The target is a dinitrogenase iron-molybdenum cofactor biosynthesis protein from Thermoproteaceae: MKLTVIVDSENRVTGPGEGEYILIYEVNGDAVGLIGKEPNPALQAEMHRGLYALRRVKELGADSLIVSEIGRPGFNLAKSLNLKVYIVPEGVSADDAVKMVISGKVNVANAPTHEHGHHEHGLEFR

The starting design is a 74-residue minibinder: RIREARFQIEEDRSVIVTAKDGTLKPKFLNKDGEELKAKNLTIERSEDEDAIRFDVSARLGDKDFDLIFLFFKR

The predicted pose of the binder on its target:
């Protein structure tokens, strides 16, 4: 199982268009390996930043994504990509977020966290 | 109490990690299953209430790898 986390420069969970890196974890039974870290392509985009992150996560072959939030457009894209989304509080370390998901403390999101993400009323499309 | 796991670390490389008695032994493999010699291998262990963590750095051929392995307690 391949699990990804969007994080800031300190490896703490962020929203999909906000974090600087994508971390790639591989889960094998009760052992987990952090096997990759790459720049989040969302930071190079002017609009729809979170959607670029989701597409890259799917290109990496991930089954799952951990973020602190996901808006309606991102959630709809994740569903179309068959990408499981887990919501973990912003600022939680990536290792702790992965532990929470694997231990079953966090379920797959069945709805977005908000209907209007960070593109509030035409100000931004991040 | 031996815990073993395999991870793909590149298209042509993998690692088998064996955790025993608080230590980690990595075995790096090529695509044919042959062991690769690791240079500059370092392993740092840490632990919290939920897991034992190993920070592994090694050079395999001309590439450096920085890996983290978590073994959940239970």
């Amino acid at each position: 199982m391949k699990l990804t986390v969007i994080v800031d420069s300190e490896n703490r969970v962020t929203g999909p268009g906000e974090g600087e890196y994508i971390l790639i974890y591989e889960v094998n039974g009760d052992a987990v390996g952090l096997i990759g870290k790459e720049p989040n392509p969302a930071l190079q985009a002017e609009m729809h930043r979170g959607l670029y992150a989701l597409r890259r996560v799917k290109e990496l072959g991930a089954d799952s994504l951990i973020v602190s939030e996901i808006g309606r457009p991102g959630f709809n894209l994740a569903k179309s990509l068959n990408l499981k989304v887990y919501i973990v509080p912003e600022g939680v370390s990536a290792d702790d977020a992965v532990k929470m998901v694997i231990s079953g403390k966090v379920n797959v999101a069945n709805a977005p966290t908000h209907e209007h993400g960070h593109h509030e009323h035409g100000l931004e499309f991040r | 109490r031996i815990r073993e796991a395999r991870f793909q670390i590149e298209e042509d490389r993998s690692v088998i990690v064996t955790a025993k008695d608080g230590t980690l032994k990595p075995k790096f493999l090529n695509k044919d299953g042959e062991e690769l010699k690791a240079k500059n291998l370092t392993i740092e262990r840490s632990e919290d209430e939920d897991a034992i963590r190993f920070d592994v750095s090694a050079r395999l051929g001309d590439k450096d790898f920085d890996l983290i392995f978590l073994f959940f307690k239970r």

The site centres on a target hairpin, Y25 to I35, with D30 in its turn. The binder's sixth strand and the following loop run alongside it, with I68, L70 and F72 making backbone hydrogen bonds to target L34, V32 and D30. The binder's first strand also meets the hairpin, while target helix residues D95, K99 and I102 flank the site. All structures and outcomes here are computed, not measured. Each variant is compared with the template, the best design so far.

## Variant 1: F72Y

Binder F72 rests against target V32, K99 and I102. With F72Y, predicted binding holds steady, and the template stays. Tyrosine keeps the same contacts, so its hydroxyl appears to add little. Elsewhere, binder D48 loses its salt bridge to target K99.

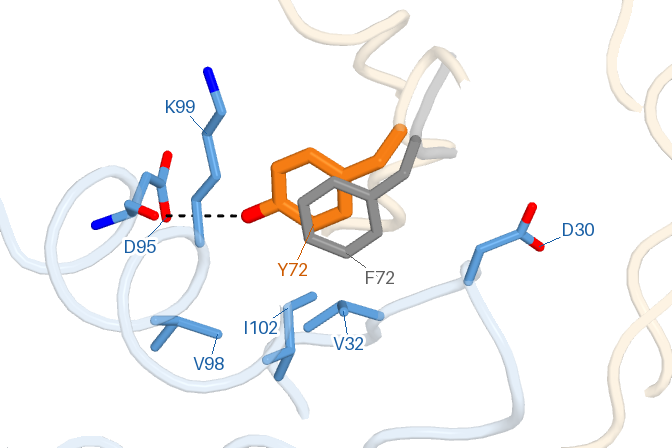
F72Y near target V32, K99 and I102, with the old side chain gray, the new one orange and target residues blue. In every panel, a dashed line is a polar contact in that particular model; some don't hold up in repeat predictions, and the text doesn't count them.

## Variant 2: F7Y and L67R

Binder F7, in the first strand, lies across target E26, N28 and A31 to G33, while L67 in the sixth grazes target L34 and I35. Given both changes, expected binding is greatly diminished, and neither is kept. No reliable bound arrangement emerges, so contacts cannot explain the loss or divide the blame.

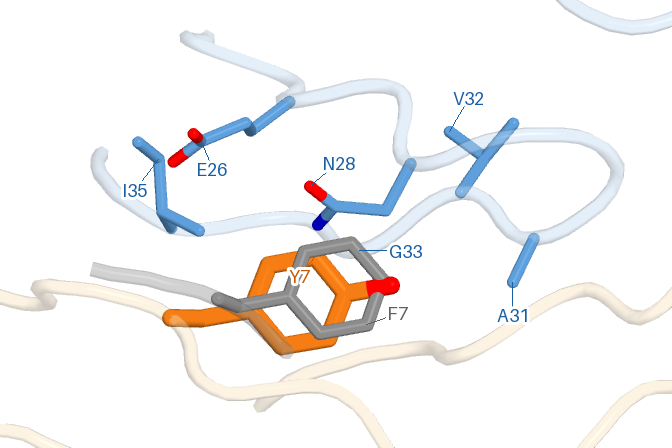
F7Y among target E26, N28, A31, V32, G33 and I35.

## Variant 3: L70F

The side chain of binder L70 touches target V32 and D95. Introduced into the template, L70F produces a predicted gain in binding and is carried forward. Phenylalanine keeps those contacts and the backbone bond, and also reaches target K99. The larger ring probably fills more space between hairpin and helix, where lysine's hydrocarbon stem offers a packing surface.

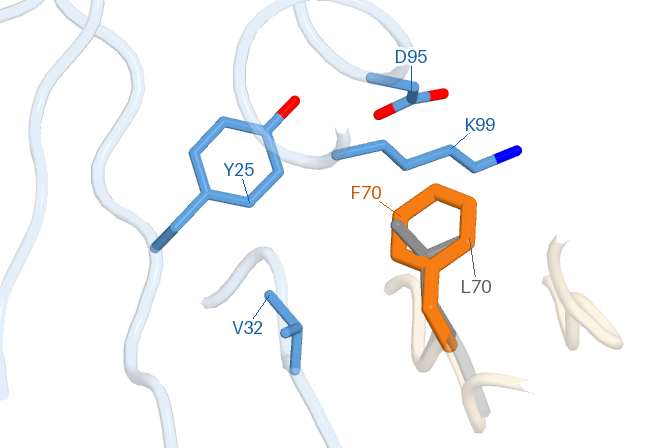
L70F beside target Y25, V32, D95 and K99.

## Variant 4: F7Y

This change adds a hydroxyl to binder F7, the ring covering the target hairpin. F7Y seems to diminish modelled affinity, so F7 stays. Tyrosine gains target I35 but leaves N28 and A31, and binder R3 loses its salt bridge to target D30. Accommodating the hydroxyl may draw the ring away from the turn.

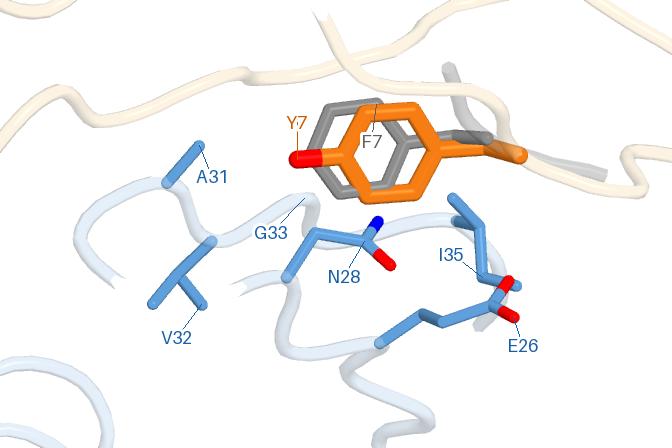
F7Y with target E26, N28, A31, V32, G33 and I35.

## Variant 5: D48N

Binder D48 sits in a loop and pairs with target K99. The D48N variant's computed binding is judged equivalent to the template's, and D48 remains. Neutral asparagine has no lasting target contact, suggesting that the salt bridge contributes little, as is common for charge pairs exposed to water.

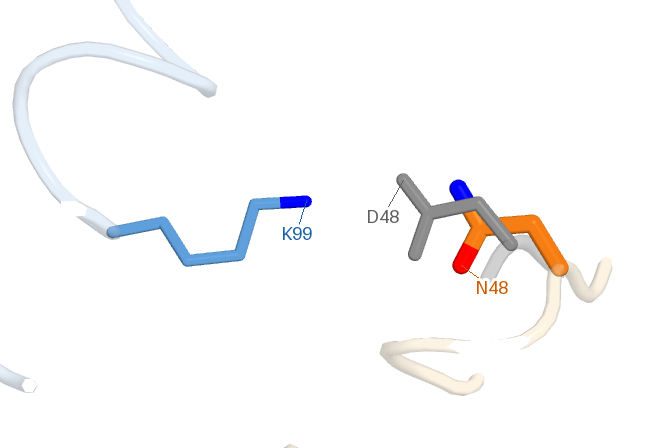
D48N near target K99.

## Variant 6: R6N

Binder R6, in the first strand, has a backbone hydrogen bond to target N28. With R6N, predicted binding holds level, and the change is set aside. Asparagine makes the same bond, which apparently does not need arginine's side chain.

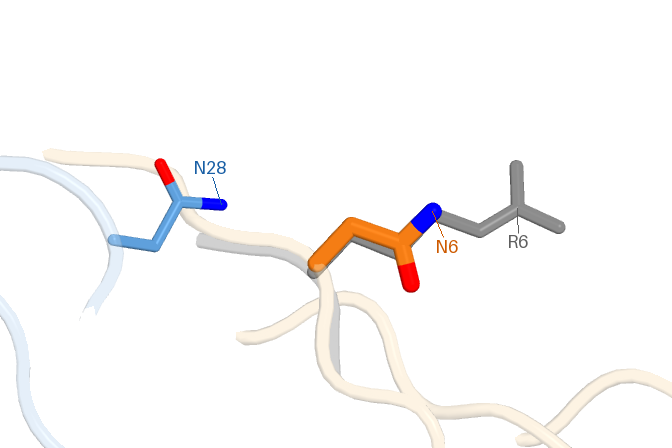
R6N beside target N28.

## Variant 7: D48F and F69Q

Binder D48 pairs with target K99, and F69 in the sixth strand covers target G33. Given these changes, expected binding is far weaker, and both are dropped. The complex is too uncertain for its contacts to be read. Glycine leaves backbone exposed for a flat ring to cover, so losing F69 is a plausible cause, but it is never changed alone.

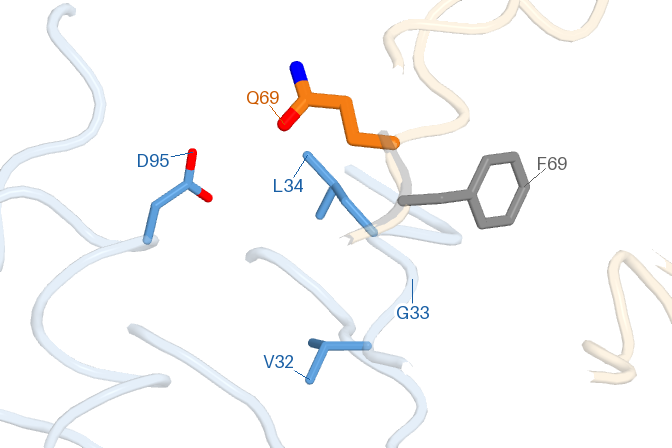
F69Q near target V32, G33, L34 and D95.

## Variant 8: D21G and F72M

Binder loop residue D21 has no stable target contact, while F72 now touches target V32 and K99. Together, the changes produce a predicted gain in binding, and both join the template.

G21 stays off the interface. M72 keeps the backbone bond and lies against target D30 and K99, while binder F7 and L67 lose touch with target N28 and I35, respectively. Flexible methionine may fit better than a ring, or glycine may relax its loop; the two effects are not separated.

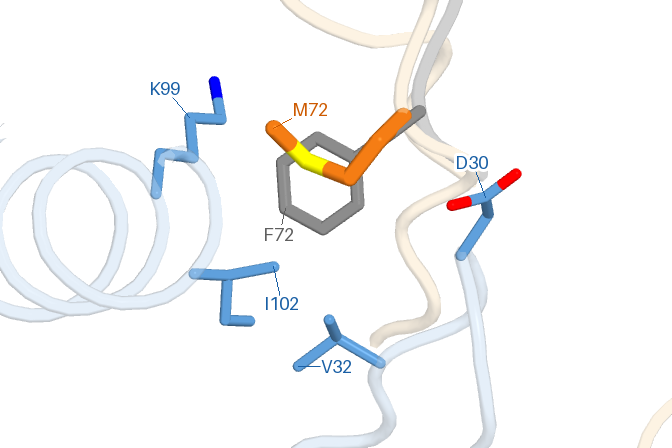
F72M among target D30, V32, K99 and I102.

## Variant 9: I68L

Binder I68 both hydrogen bonds with target L34 and leans against it. I68L seems to leave modelled affinity intact, and is not adopted. Leucine preserves both interactions, so moving the branch point at the same size appears to matter little.

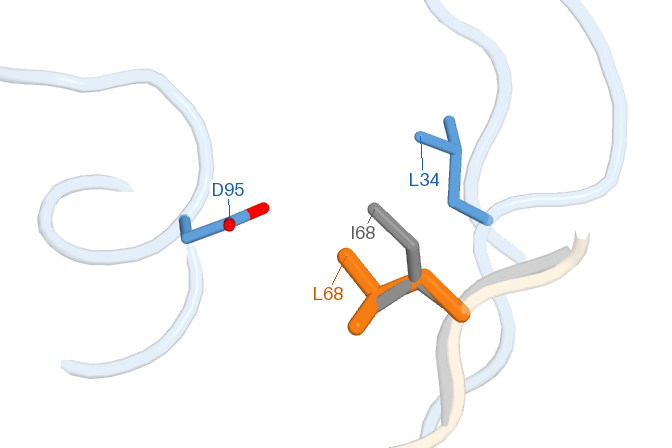
I68L near target L34 and D95.

## Variant 10: I68A

Here binder I68, next to target L34, is trimmed to a methyl group. The variant's computed binding is judged better, making it the template. Alanine keeps both interactions with L34, and binder F7, D50 and L67 gain contacts with target N28, K99 and I35, respectively. Less bulk probably lets the surrounding interface settle closer.

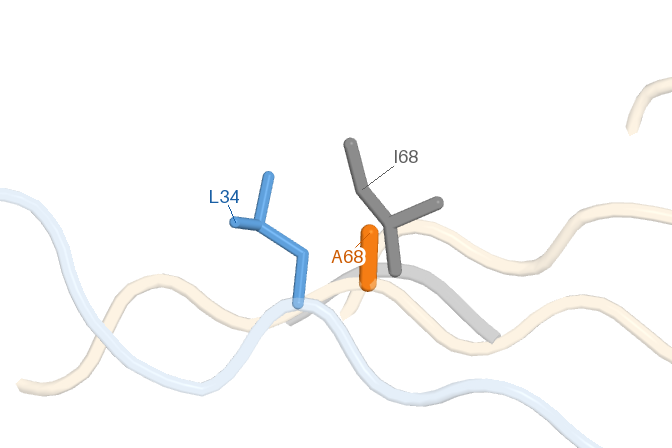
I68A beside target L34.

## Variant 11: T42N

Binder T42 lies in the fourth strand, off the interface. With T42N, predicted binding holds steady, and T42 stays. Asparagine does not engage the target either, which likely explains the indifference.

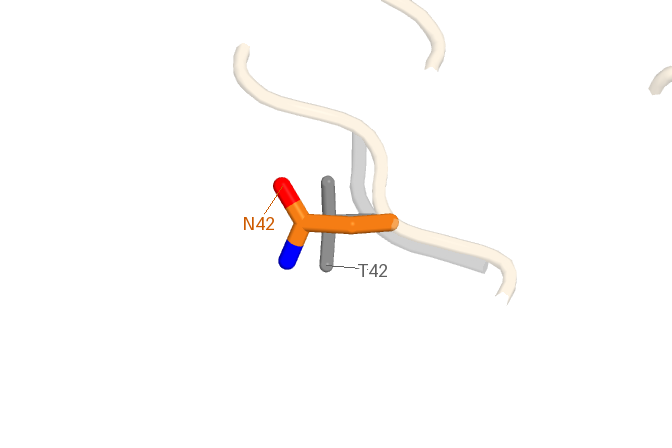
T42N, with no target residue close enough to draw.

## Variant 12: D50E and A68I

Binder loop residue D50 touches target K99, and A68 pairs with target L34. Given D50E and A68I, expected binding is diminished, so the template stands.

E50 still touches target K99 and gains a salt bridge to K105, but approaches the like-charged D96. I68 keeps the L34 interactions, while binder R3 loses target D30 and F70 loses target Y25. Restored bulk at 68 is a likely contributor, given variant 10, and repulsion may add to it.

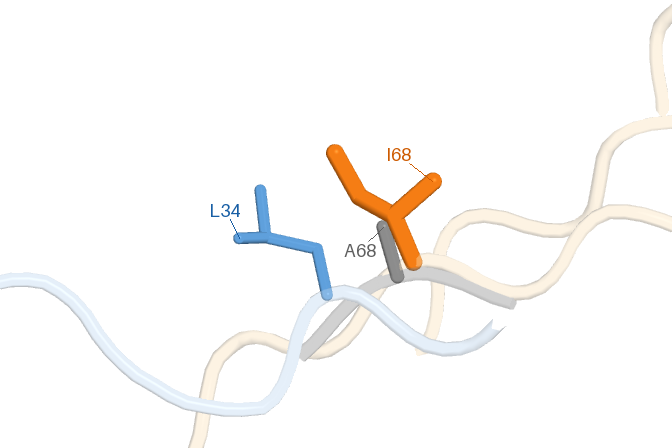
A68I beside target L34.

## Variant 13: R6K and I52P

Binder R6 bonds to target N28, while loop residue I52 has no regular target partner. Introduced together, R6K and I52P produce a predicted gain in binding, and both are kept.

K6 retains the bond and P52 stays off the target, but neighbouring R53 now nestles against target D95. Binder D48 is no longer near the like-charged target D96, although the F7 contact with target N28 and the D50 contact with target K99 disappear. Proline may reshape the loop helpfully, but neither change is tested alone.

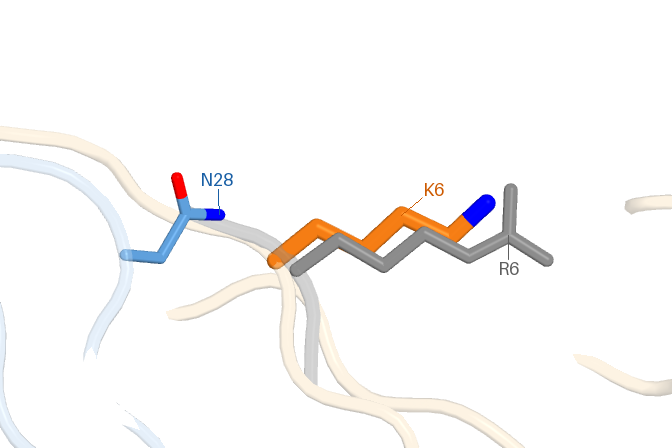
R6K beside target N28.

## Variant 14: L36I and A38P

Binder L36 and A38 are loop residues without persistent target contacts. Changing both seems to leave modelled affinity intact, and neither change is retained. The replacements also stay off the interface, so a loop proline is evidently no automatic benefit.

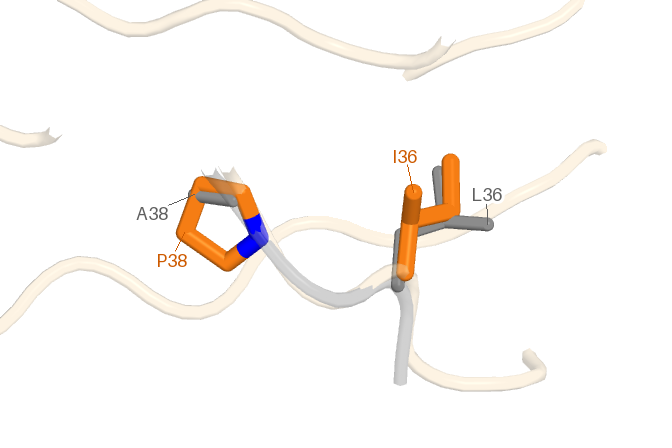
L36I and A38P, with no target residue close enough to draw.

## Variant 15: Q8Y and M72Y

Binder Q8, in the first strand, has a backbone bond to target E26, and M72 now touches target D30, V32, K99 and I102. The variant's computed binding is judged worse, and it is discarded.

Both backbone bonds survive and binder F7 regains target N28, but Y72 lacks methionine's packing against D30. That fits a preference for flexibility at 72, though Q8Y could also be responsible.

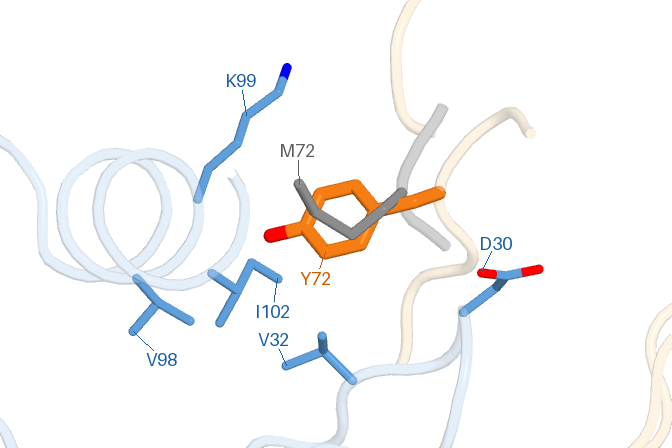
M72Y among target D30, V32, V98, K99 and I102.

## Variant 16: Q8M

This change replaces binder Q8, the partner of target E26, with a nonpolar residue. Predicted binding holds level, and Q8 remains. Methionine preserves the backbone bond, suggesting that glutamine's amide is dispensable.

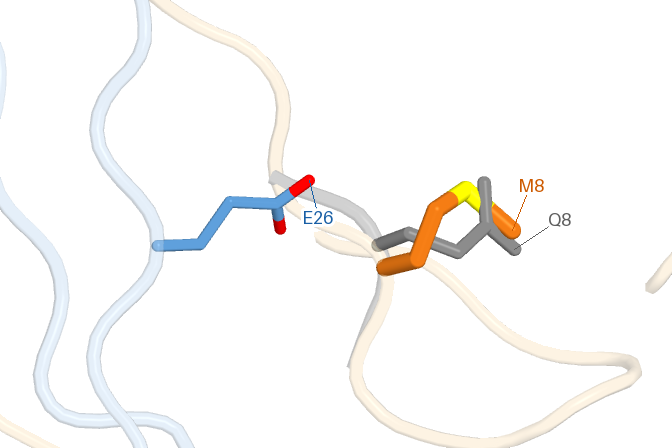
Q8M beside target E26.

## Variant 17: A5F

Binder A5, in the first strand, only brushes target N28 and A31. Given A5F, expected binding is diminished, and alanine stays. The ring contacts both residues, and binder F7 gains target N28 and I35. However, binder R53 and M72 lose their packing against target D95 and D30, respectively. Bulk near the turn may tilt the binder, trading useful contacts for less useful ones.

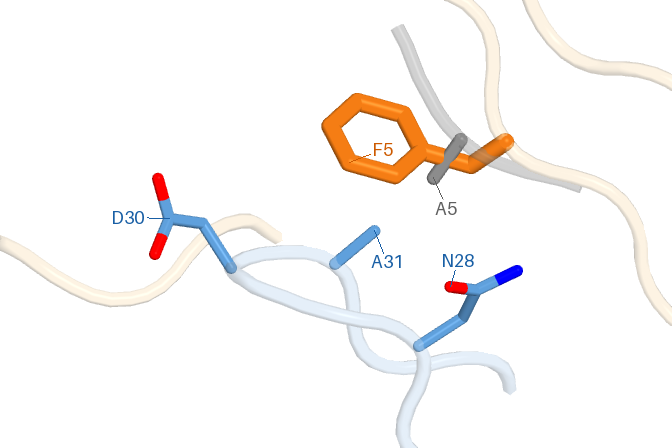
A5F near target N28, D30 and A31.

## What this target wants

The best design comes from variant 13 and carries R6K, D21G, I52P, I68A, L70F and F72M: RIREAKFQIEEDRSVIVTAKGGTLKPKFLNKDGEELKAKNLTIERSEDEDAPRFDVSARLGDKDFDLAFFFMKR

Its interface is confidently modelled, and its predicted binding is far better than the starting design's.

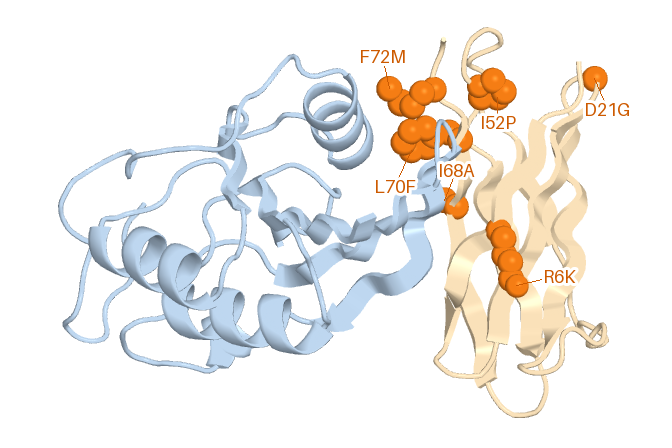
The final complex, with the target pale blue, the binder pale orange and side chains that differ from the start as orange spheres.

The predictions favor a binder whose positions 68, 70 and 72 pair through the backbone with target L34, V32 and D30. The clearest preferences are small alanine at 68 and phenylalanine at 70, reaching toward target K99. Flexible methionine at 72, a ring at 69 over target G33 and proline at 52 also look favorable, though the evidence comes from paired changes.

In the binder's first strand, phenylalanine is preferred to tyrosine at 7, while 6 and 8 keep their backbone bonds with every side chain tried. Binder R3 and R53 supply salt bridges to target D30 and D95, though neither is tested directly. The predictions argue against bulk at 5 or 68, a hydroxyl at 7 and, more tentatively, negative charge near target D96.